# Design review: a minibinder for a CopG family ribbon-helix-helix protein

The target, a CopG family ribbon-helix-helix protein from the PVC group: MIRGKGMKKEKQNYKRFSVTMPAELYEELEEMAEDRGMDNRSMMISDLVKREVLKHRQLDRSRVMAGTLTISYDAAVDDCANRLIALRRNYLDEVISTFQVMLEDGKNLEIWLVQGQVEVLHTLLSRALKCSKSMMGQITFADAILPPLRTNR

The starting minibinder: GAEDLDIEKDLPEELKGLSPQDIEFIKLQTAMQINAAEEDPEINLSKQDMIAIGRANIQLVKKLKANPKEDAVVPLTVDGKKYVMILFAKN

Structure prediction before any mutation:
């Protein structure tokens, strides 16, 4: 794994630490765990921290991150397929794959697996949203970087 | 969710011949695609659907490695409907 996440053999490394918090906050945490059906407090805390770490990483707009760009549009209102193809040609370094899912009533969902500088990925999303007046979309960043695909080795 | 699919357990024969790095790519891309698709409440992926997505990603990587200058294209069926997945070749 790369720096920001280590390039180690695939062992799971867990670190243990202790936290102190106000008793009232602790009781609220326990209630939240019960309400969410999460009996594993460590897992819940890890998920909360992971979300904040991902938000923090995104603040460095020159940082390279992987993510999914999810866009949907109504092809009956505006069939923007050719505009999306043209857009992807300008982002060949960032767009790794597409997976197209057809929904009811002529609505199309496309999932673009992307990797690149956060600033560039946000620009890509902004441009994709302009390809159709019916376009909706978002980008969700992953906590891992996709390894390169190589023909040697 | 993507946690319901374990590519190495569910598709072990298809992974033969692939490097650990290729397998890591397939696992990450598959998980990301499943999680992104399930953000839409109209999409409910069965275990069989998730296996189909995982198998398509394995096929995409194998096709790209066999022809690195050509985009890899794999058709697949999810919930009885036909779709296409594309893995782009890099310059």
């Amino acid at each position: 794994m790369i720096r920001g996440k280590g390039m180690k053999k695939e062992k799971q490394n867990y670190k243990r630490f202790s936290v102190t918090m106000p008793a009232e906050l602790y009781e609220e945490l326990e209630e939240m765990a019960e309400d969410r059906g999460m009996d594993n407090r460590s897992m819940m805390i890890s998920d909360l921290v992971k979300r904040e770490v991902l938000k923090h990483r995104q603040l460095d707009r020159s940082r390279v991150m992987a993510g999914t760009l999810t866009i949907s549009y109504d092809a009956a209102v505006d069939d923007c397929a050719n505009r999306l193809i043209a857009l992807r040609r300008n982002y060949l370094d960032e767009v790794i794959s597409t997976f197209q899912v057809m929904l009811e009533d002529g609505k199309n969902l496309e999932i673009w697996l992307v990797q690149g500088q956060v600033e560039v990925l946000h620009t890509l999303l902004s441009r994709a949203l302009k390809c159709s007046k019916s376009m909706m979309g978002q980008i969700t960043f992953a906590d891992a970087i996709l390894p390169p695909l190589r023909t040697n080795r | 969710g993507a946690e319901d699919l374990d590519i190495e357990k569910d598709l072990p024969e298809e992974l033969k011949g692939l490097s650990p790095q290729d397998i890591e790519f397939i696992k990450l891309q598959t998980a990301m695609q499943i999680n992104a698709a399930e953000e839409d409440p109209e999409i409910n992926l069965s275990k069989q659907d998730m296996i189909a997505i995982g198998r398509a990603n394995i096929q995409l990587v194998k096709k790209l490695k066999a022809n690195p200058k050509e985009d890899a294209v794999v058709p697949l069926t999810v919930d009885g409907k036909k779709y296409v997945m594309i893995l782009f070749a890099k310059n």

The site comprised a largely hydrophobic sheet face on the target, including I96, F99, I111 and L113, and its L146–R150 loop. The binder laid helix 1 across both and paired strand 2 with the target's edge strand at T98. All structures and binding outcomes here were predicted by a model, and none was measured.

## 1. E24→I

Binder E24, in helix 1, rested against target P147. The predicted change in binding for E24→I was a large decrease, and the substitution was dropped. No reliable pose emerged. A β-branched hydrophobe may suit this helical position less well than a flexible, charged residue.

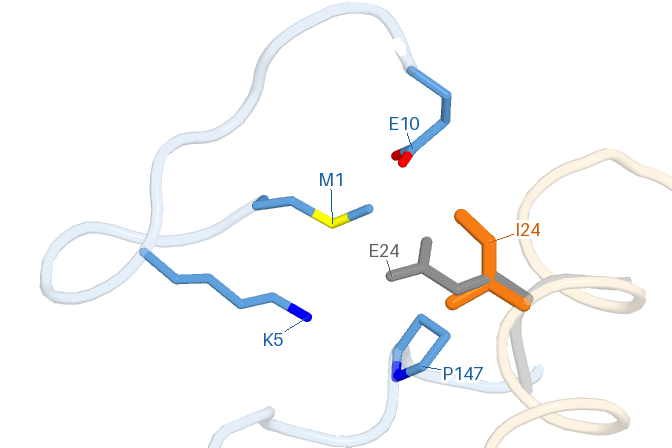
E24→I near target K5, E10 and P147, with the old side chain gray, the new one orange and target residues blue. Dashes in these pictures mark polar contacts in a single prediction; the text counts only contacts that most of the models share.

## 2. F25→I

Binder F25, in helix 1, lay against target I96, L146, P147 and L149. The predicted affinity of F25→I came out far behind the starting design. The pose shifted, I25 found no stable contact, and binder Q21 lost target P147 and P148. Isoleucine probably could not fill this hydrophobic patch as the ring had.

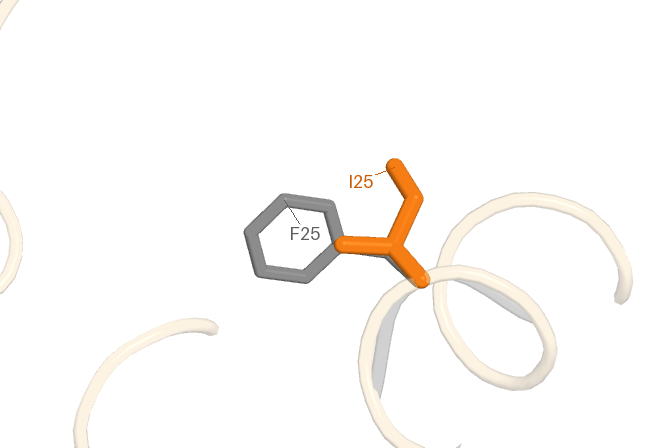
Close-up of F25→I in the binder.

## 3. Q21→E

Binder Q21, in helix 1, touched target P147 and P148 and hydrogen-bonded to the P148 backbone. With Q21→E, modelled affinity worsened greatly. The binder adopted another pose, in which E21 had no consistent partner. Glutamate lacks the amide hydrogen-bond donor and brings a charge beside the prolines, either of which might have mattered.

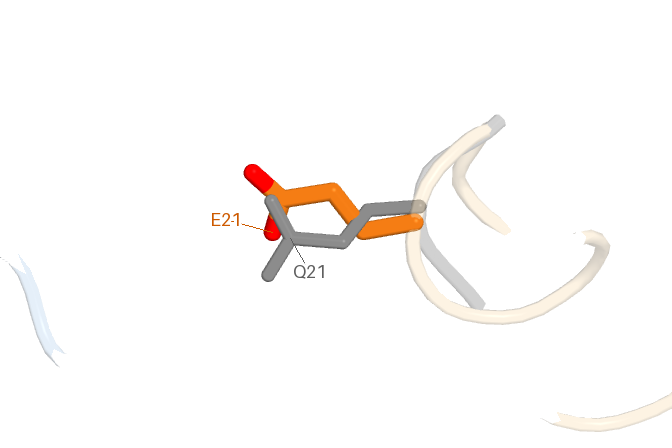
Close-up of Q21→E in the binder.

## 4. F25→P

F25→P replaced the binder ring that spanned target I96 and the L146–L149 stretch. The complex was predicted to bind far less tightly than the starting one. Its pose was uncertain. Like isoleucine, proline removes the broad aromatic surface, and it may also have distorted helix 1.

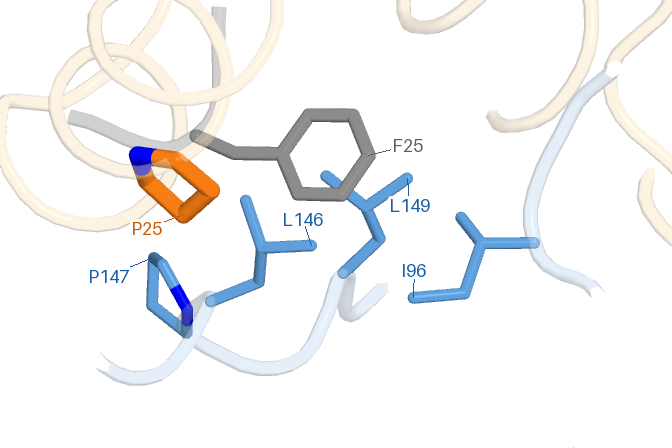
F25→P with target I96, L146, P147 and L149.

## 5. E24→W

E24→W put a large ring at the binder position next to target P147. Computed binding showed a large decrease, and the model could not place the binder reliably. Two differently shaped hydrophobes had now fared poorly here, suggesting that glutamate's charge or flexibility mattered, although its contact with P147 did not explain why.

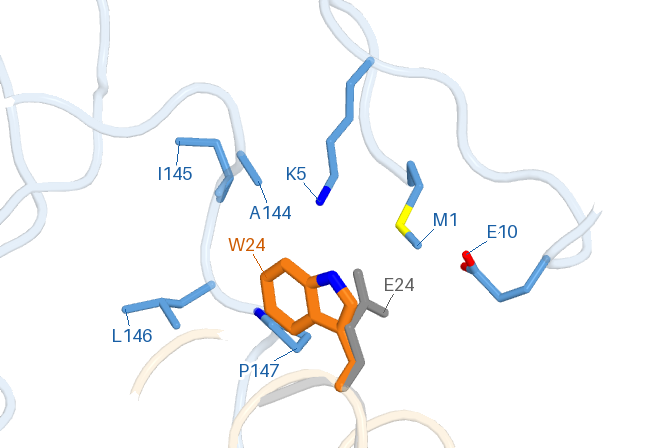
E24→W near target K5, E10 and A144–P147.

## 6. L87→F

Binder L87, in strand 2, touched target I96. In predicted affinity, L87→F came out far behind the starting design. There was no trustworthy pose to inspect, but the rigid ring may have been too bulky beside the paired strands.

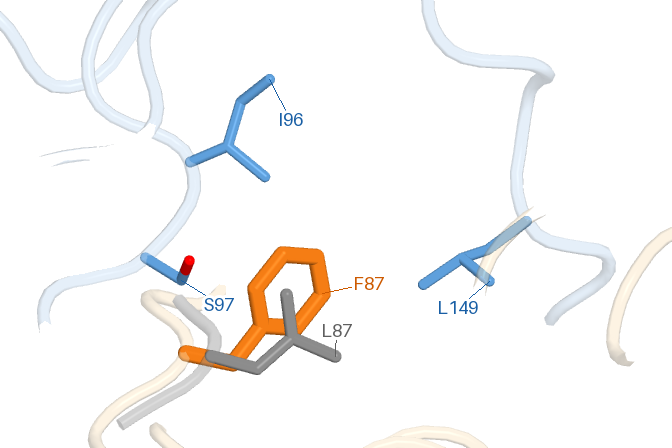
L87→F with target I96, S97 and L149.

## 7. Q33→R, A37→K and K65→G

In binder helix 1, Q33 grazed target S97, F99 and I111, and A37 grazed I111. In helix 2, K65 hydrogen-bonded to the backbone of target R150. With Q33→R, A37→K and K65→G together, predicted affinity worsened sharply, and the starting design remained the best so far.

No dependable pose was found. Positive charges against a hydrophobic face and a helix-weakening glycine were both plausible causes, but their effects could not be separated.

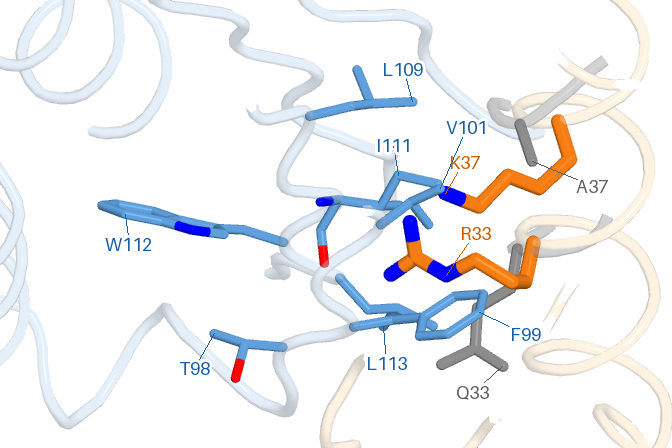
Q33→R and A37→K near target F99, V101, L109, I111 and L113.

## 8. V84→E

Binder V84, in strand 2, made only slight contact with target T98, F99 and Q100. The V84→E complex was predicted to bind more tightly, and it became the best design so far.

E84 formed a main-chain hydrogen bond with target Q100, and binder Q33 settled against target F99. The strands may have paired more fully, though a backbone bond did not explain a preference for glutamate.

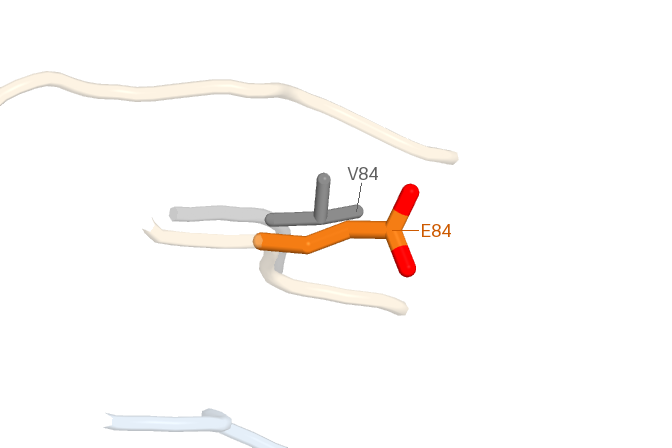
Close-up of V84→E in the binder.

## 9. Q33→F

Binder Q33, in helix 1, now touched target F99. For Q33→F, computed binding increased over the best design so far, and the substitution was kept.

F33 reached target S97, T98, F99, I111 and L113. Binder I86 gained a backbone hydrogen bond to target S97, while binder Y83 lost contact with target M102. The ring probably covered this hydrophobic face better than a polar side chain could.

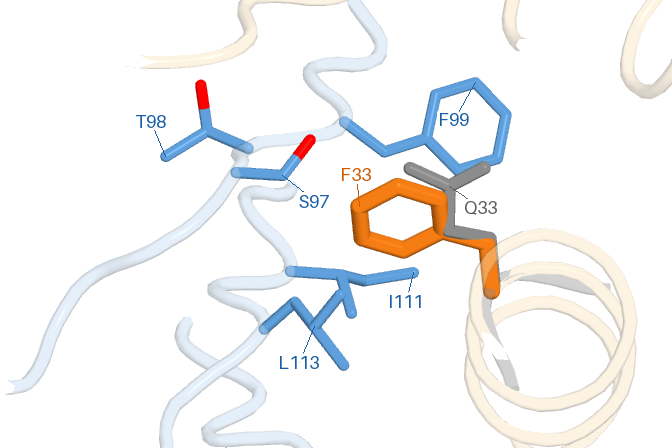
Q33→F with target S97, T98, F99, I111 and L113.

## 10. K81→R

Binder K81, in strand 2, lay against target L103. The modelled affinity of K81→R came out about even with the best design so far, so lysine stayed.

R81 touched target V101 instead. Binder K65 switched its hydrogen bond from the target's R150 backbone to that of L149, and binder E42 approached the like-charged target D105. One long, basic side chain seemed to serve as well as the other.

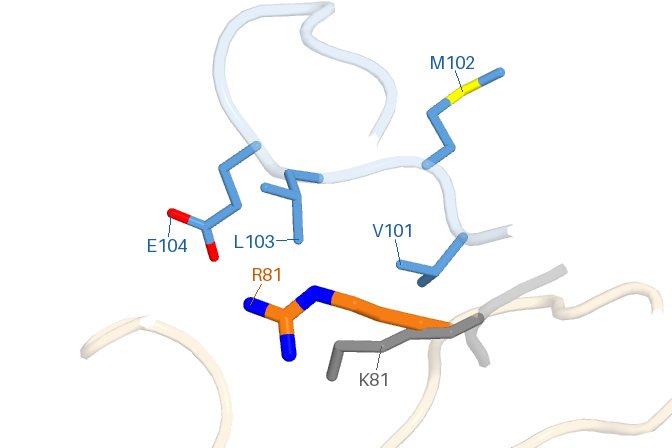
K81→R with target V101–E104.

## 11. Q29→A, Y83→A and M85→Q

Binder Q29, in helix 1, hydrogen-bonded to target S97 and touched L113. In strand 2, Y83 contacted target F99 and V101, and M85 contacted F99. With Q29→A, Y83→A and M85→Q, predicted affinity improved, and all three were carried forward.

A29 only brushed target L113 and L146, A83 retained V101, and Q85 retained F99. Binder E42 gained contact with target L103 and a salt bridge to K107, and binder K82 touched target M102. Smaller side chains may have let the binder seat better, but no single substitution could be credited.

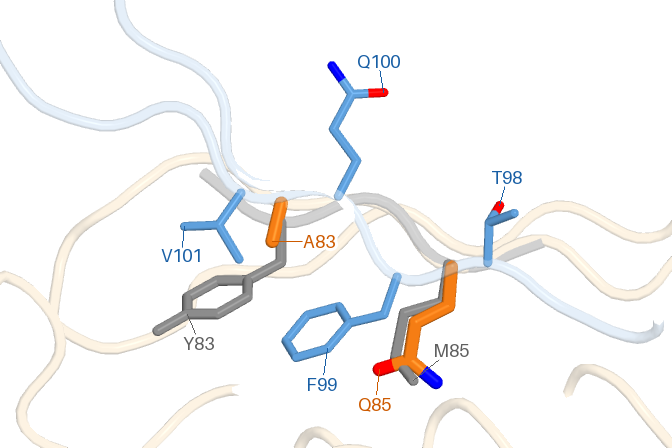
Y83→A and M85→Q with target T98–V101.

## 12. A29→Y

Binder A29 lightly touched target L113 and L146. The A29→Y complex was expected to bind less tightly than the best design so far, and alanine was retained.

Y29 hydrogen-bonded to target S97 and lay against S97 and L113. However, binder F25 lost target I96, and binder L87 lost target L149. The bulky ring probably displaced hydrophobic packing worth more than its new bond.

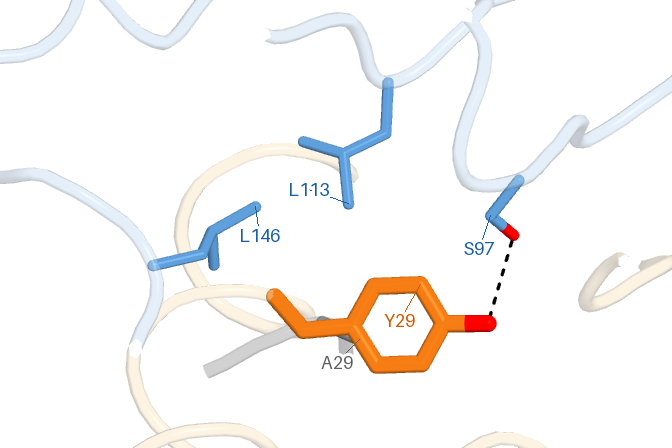
A29→Y with target S97, L113 and L146.

## 13. K81→Q

Binder K81 now rested on target V101 and L103. K81→Q gave essentially no change in predicted binding and was not adopted.

Q81 touched target L103 and E104 and hydrogen-bonded to the E104 backbone. Binder E42 lost target L103 and neared D105, another acid. Taken with the arginine variant, this suggested that position 81 accepted long polar residues, charged or not.

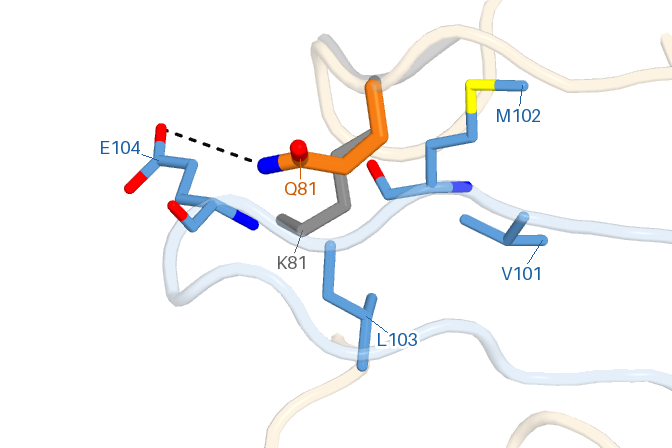
K81→Q with target V101–E104.

## 14. K82→I

Binder K82, in strand 2, touched target M102 and shared a main-chain hydrogen bond with it. In computed affinity, K82→I came out level with the best design so far, and lysine remained. I82 preserved both interactions, so the backbone probably mattered more than the side chain.

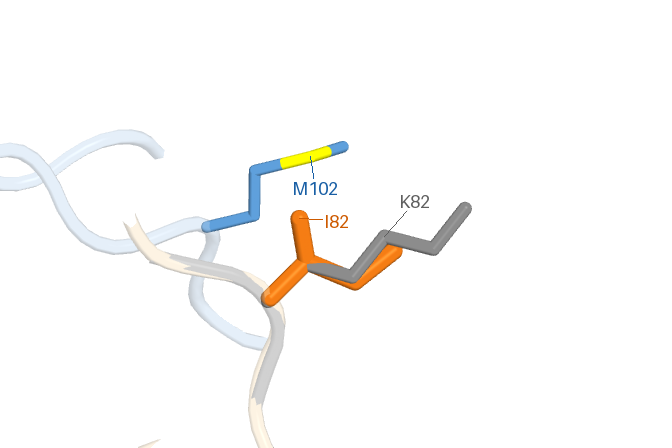
K82→I with target M102.

## 15. Q85→M

Binder Q85, in strand 2, lay against target F99. With Q85→M, which restored the original residue, predicted affinity was maintained, and glutamine stayed. M85 also touched F99. This suggested that the gain in variant 11 had come from one or both alanines.

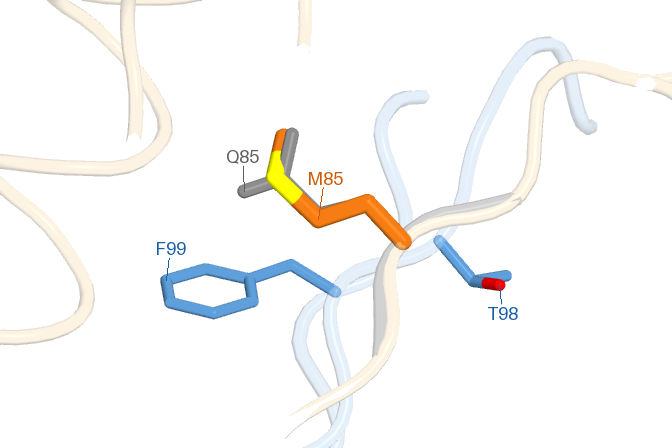
Q85→M with target T98 and F99.

## 16. D22→E

Binder D22, in helix 1, skimmed target L149 and R150. The D22→E complex was predicted to bind about as tightly as the best design so far, and the substitution was not kept.

E22 skimmed only L149, and binder Q21 lost its contacts with target P147 and P148. Since that cost little, losing those contacts probably did not by itself explain the Q21→E result.

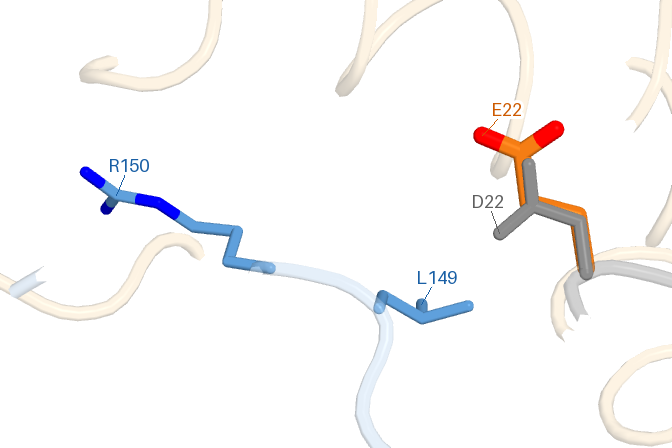
D22→E with target L149 and R150.

## The resulting design

The best design overall was variant 11, carrying Q29→A, Q33→F, Y83→A, V84→E and M85→Q. It had a confidently modelled interface and was predicted to bind far better than the starting design.

Its sequence: GAEDLDIEKDLPEELKGLSPQDIEFIKLATAMFINAAEEDPEINLSKQDMIAIGRANIQLVKKLKANPKEDAVVPLTVDGKKAEQILFAKN

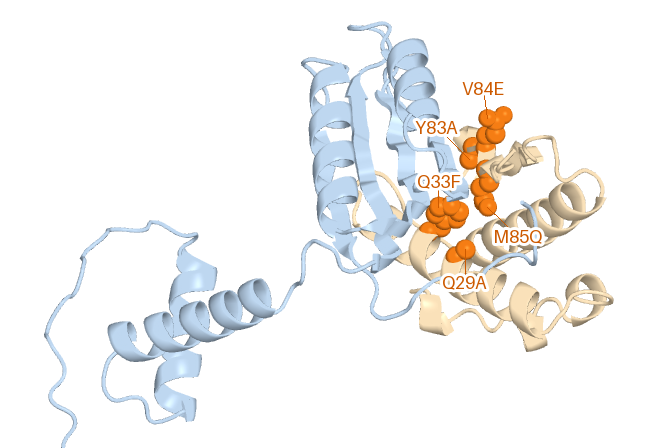
The whole final complex, with the target pale blue, the binder pale orange and the substituted side chains as orange spheres.

## What the target wants from a binder

The predictions favored aromatic rings at binder positions 25 and 33: F25 between target I96 and the L146–L149 loop, and F33 over target F99, I111 and L113. Binder L28, M32 and A36 extended that nonpolar face, though they were never varied. Backbone pairing ran from binder K82, E84, I86 and F88 to target M102, Q100, T98 and I96, with glutamate preferred to valine at binder position 84.

On the binder, the predictions also favored keeping Q21, E24 and L87, and supported alanine at 29 and 83 as a pair. Positions 22, 81, 82 and 85 tolerated the alternatives tried. The choices to avoid were a negative charge at 21, hydrophobes at 24, loss of the ring at 25, bulky rings at 29 or 87, and the combination of R33, K37 and G65.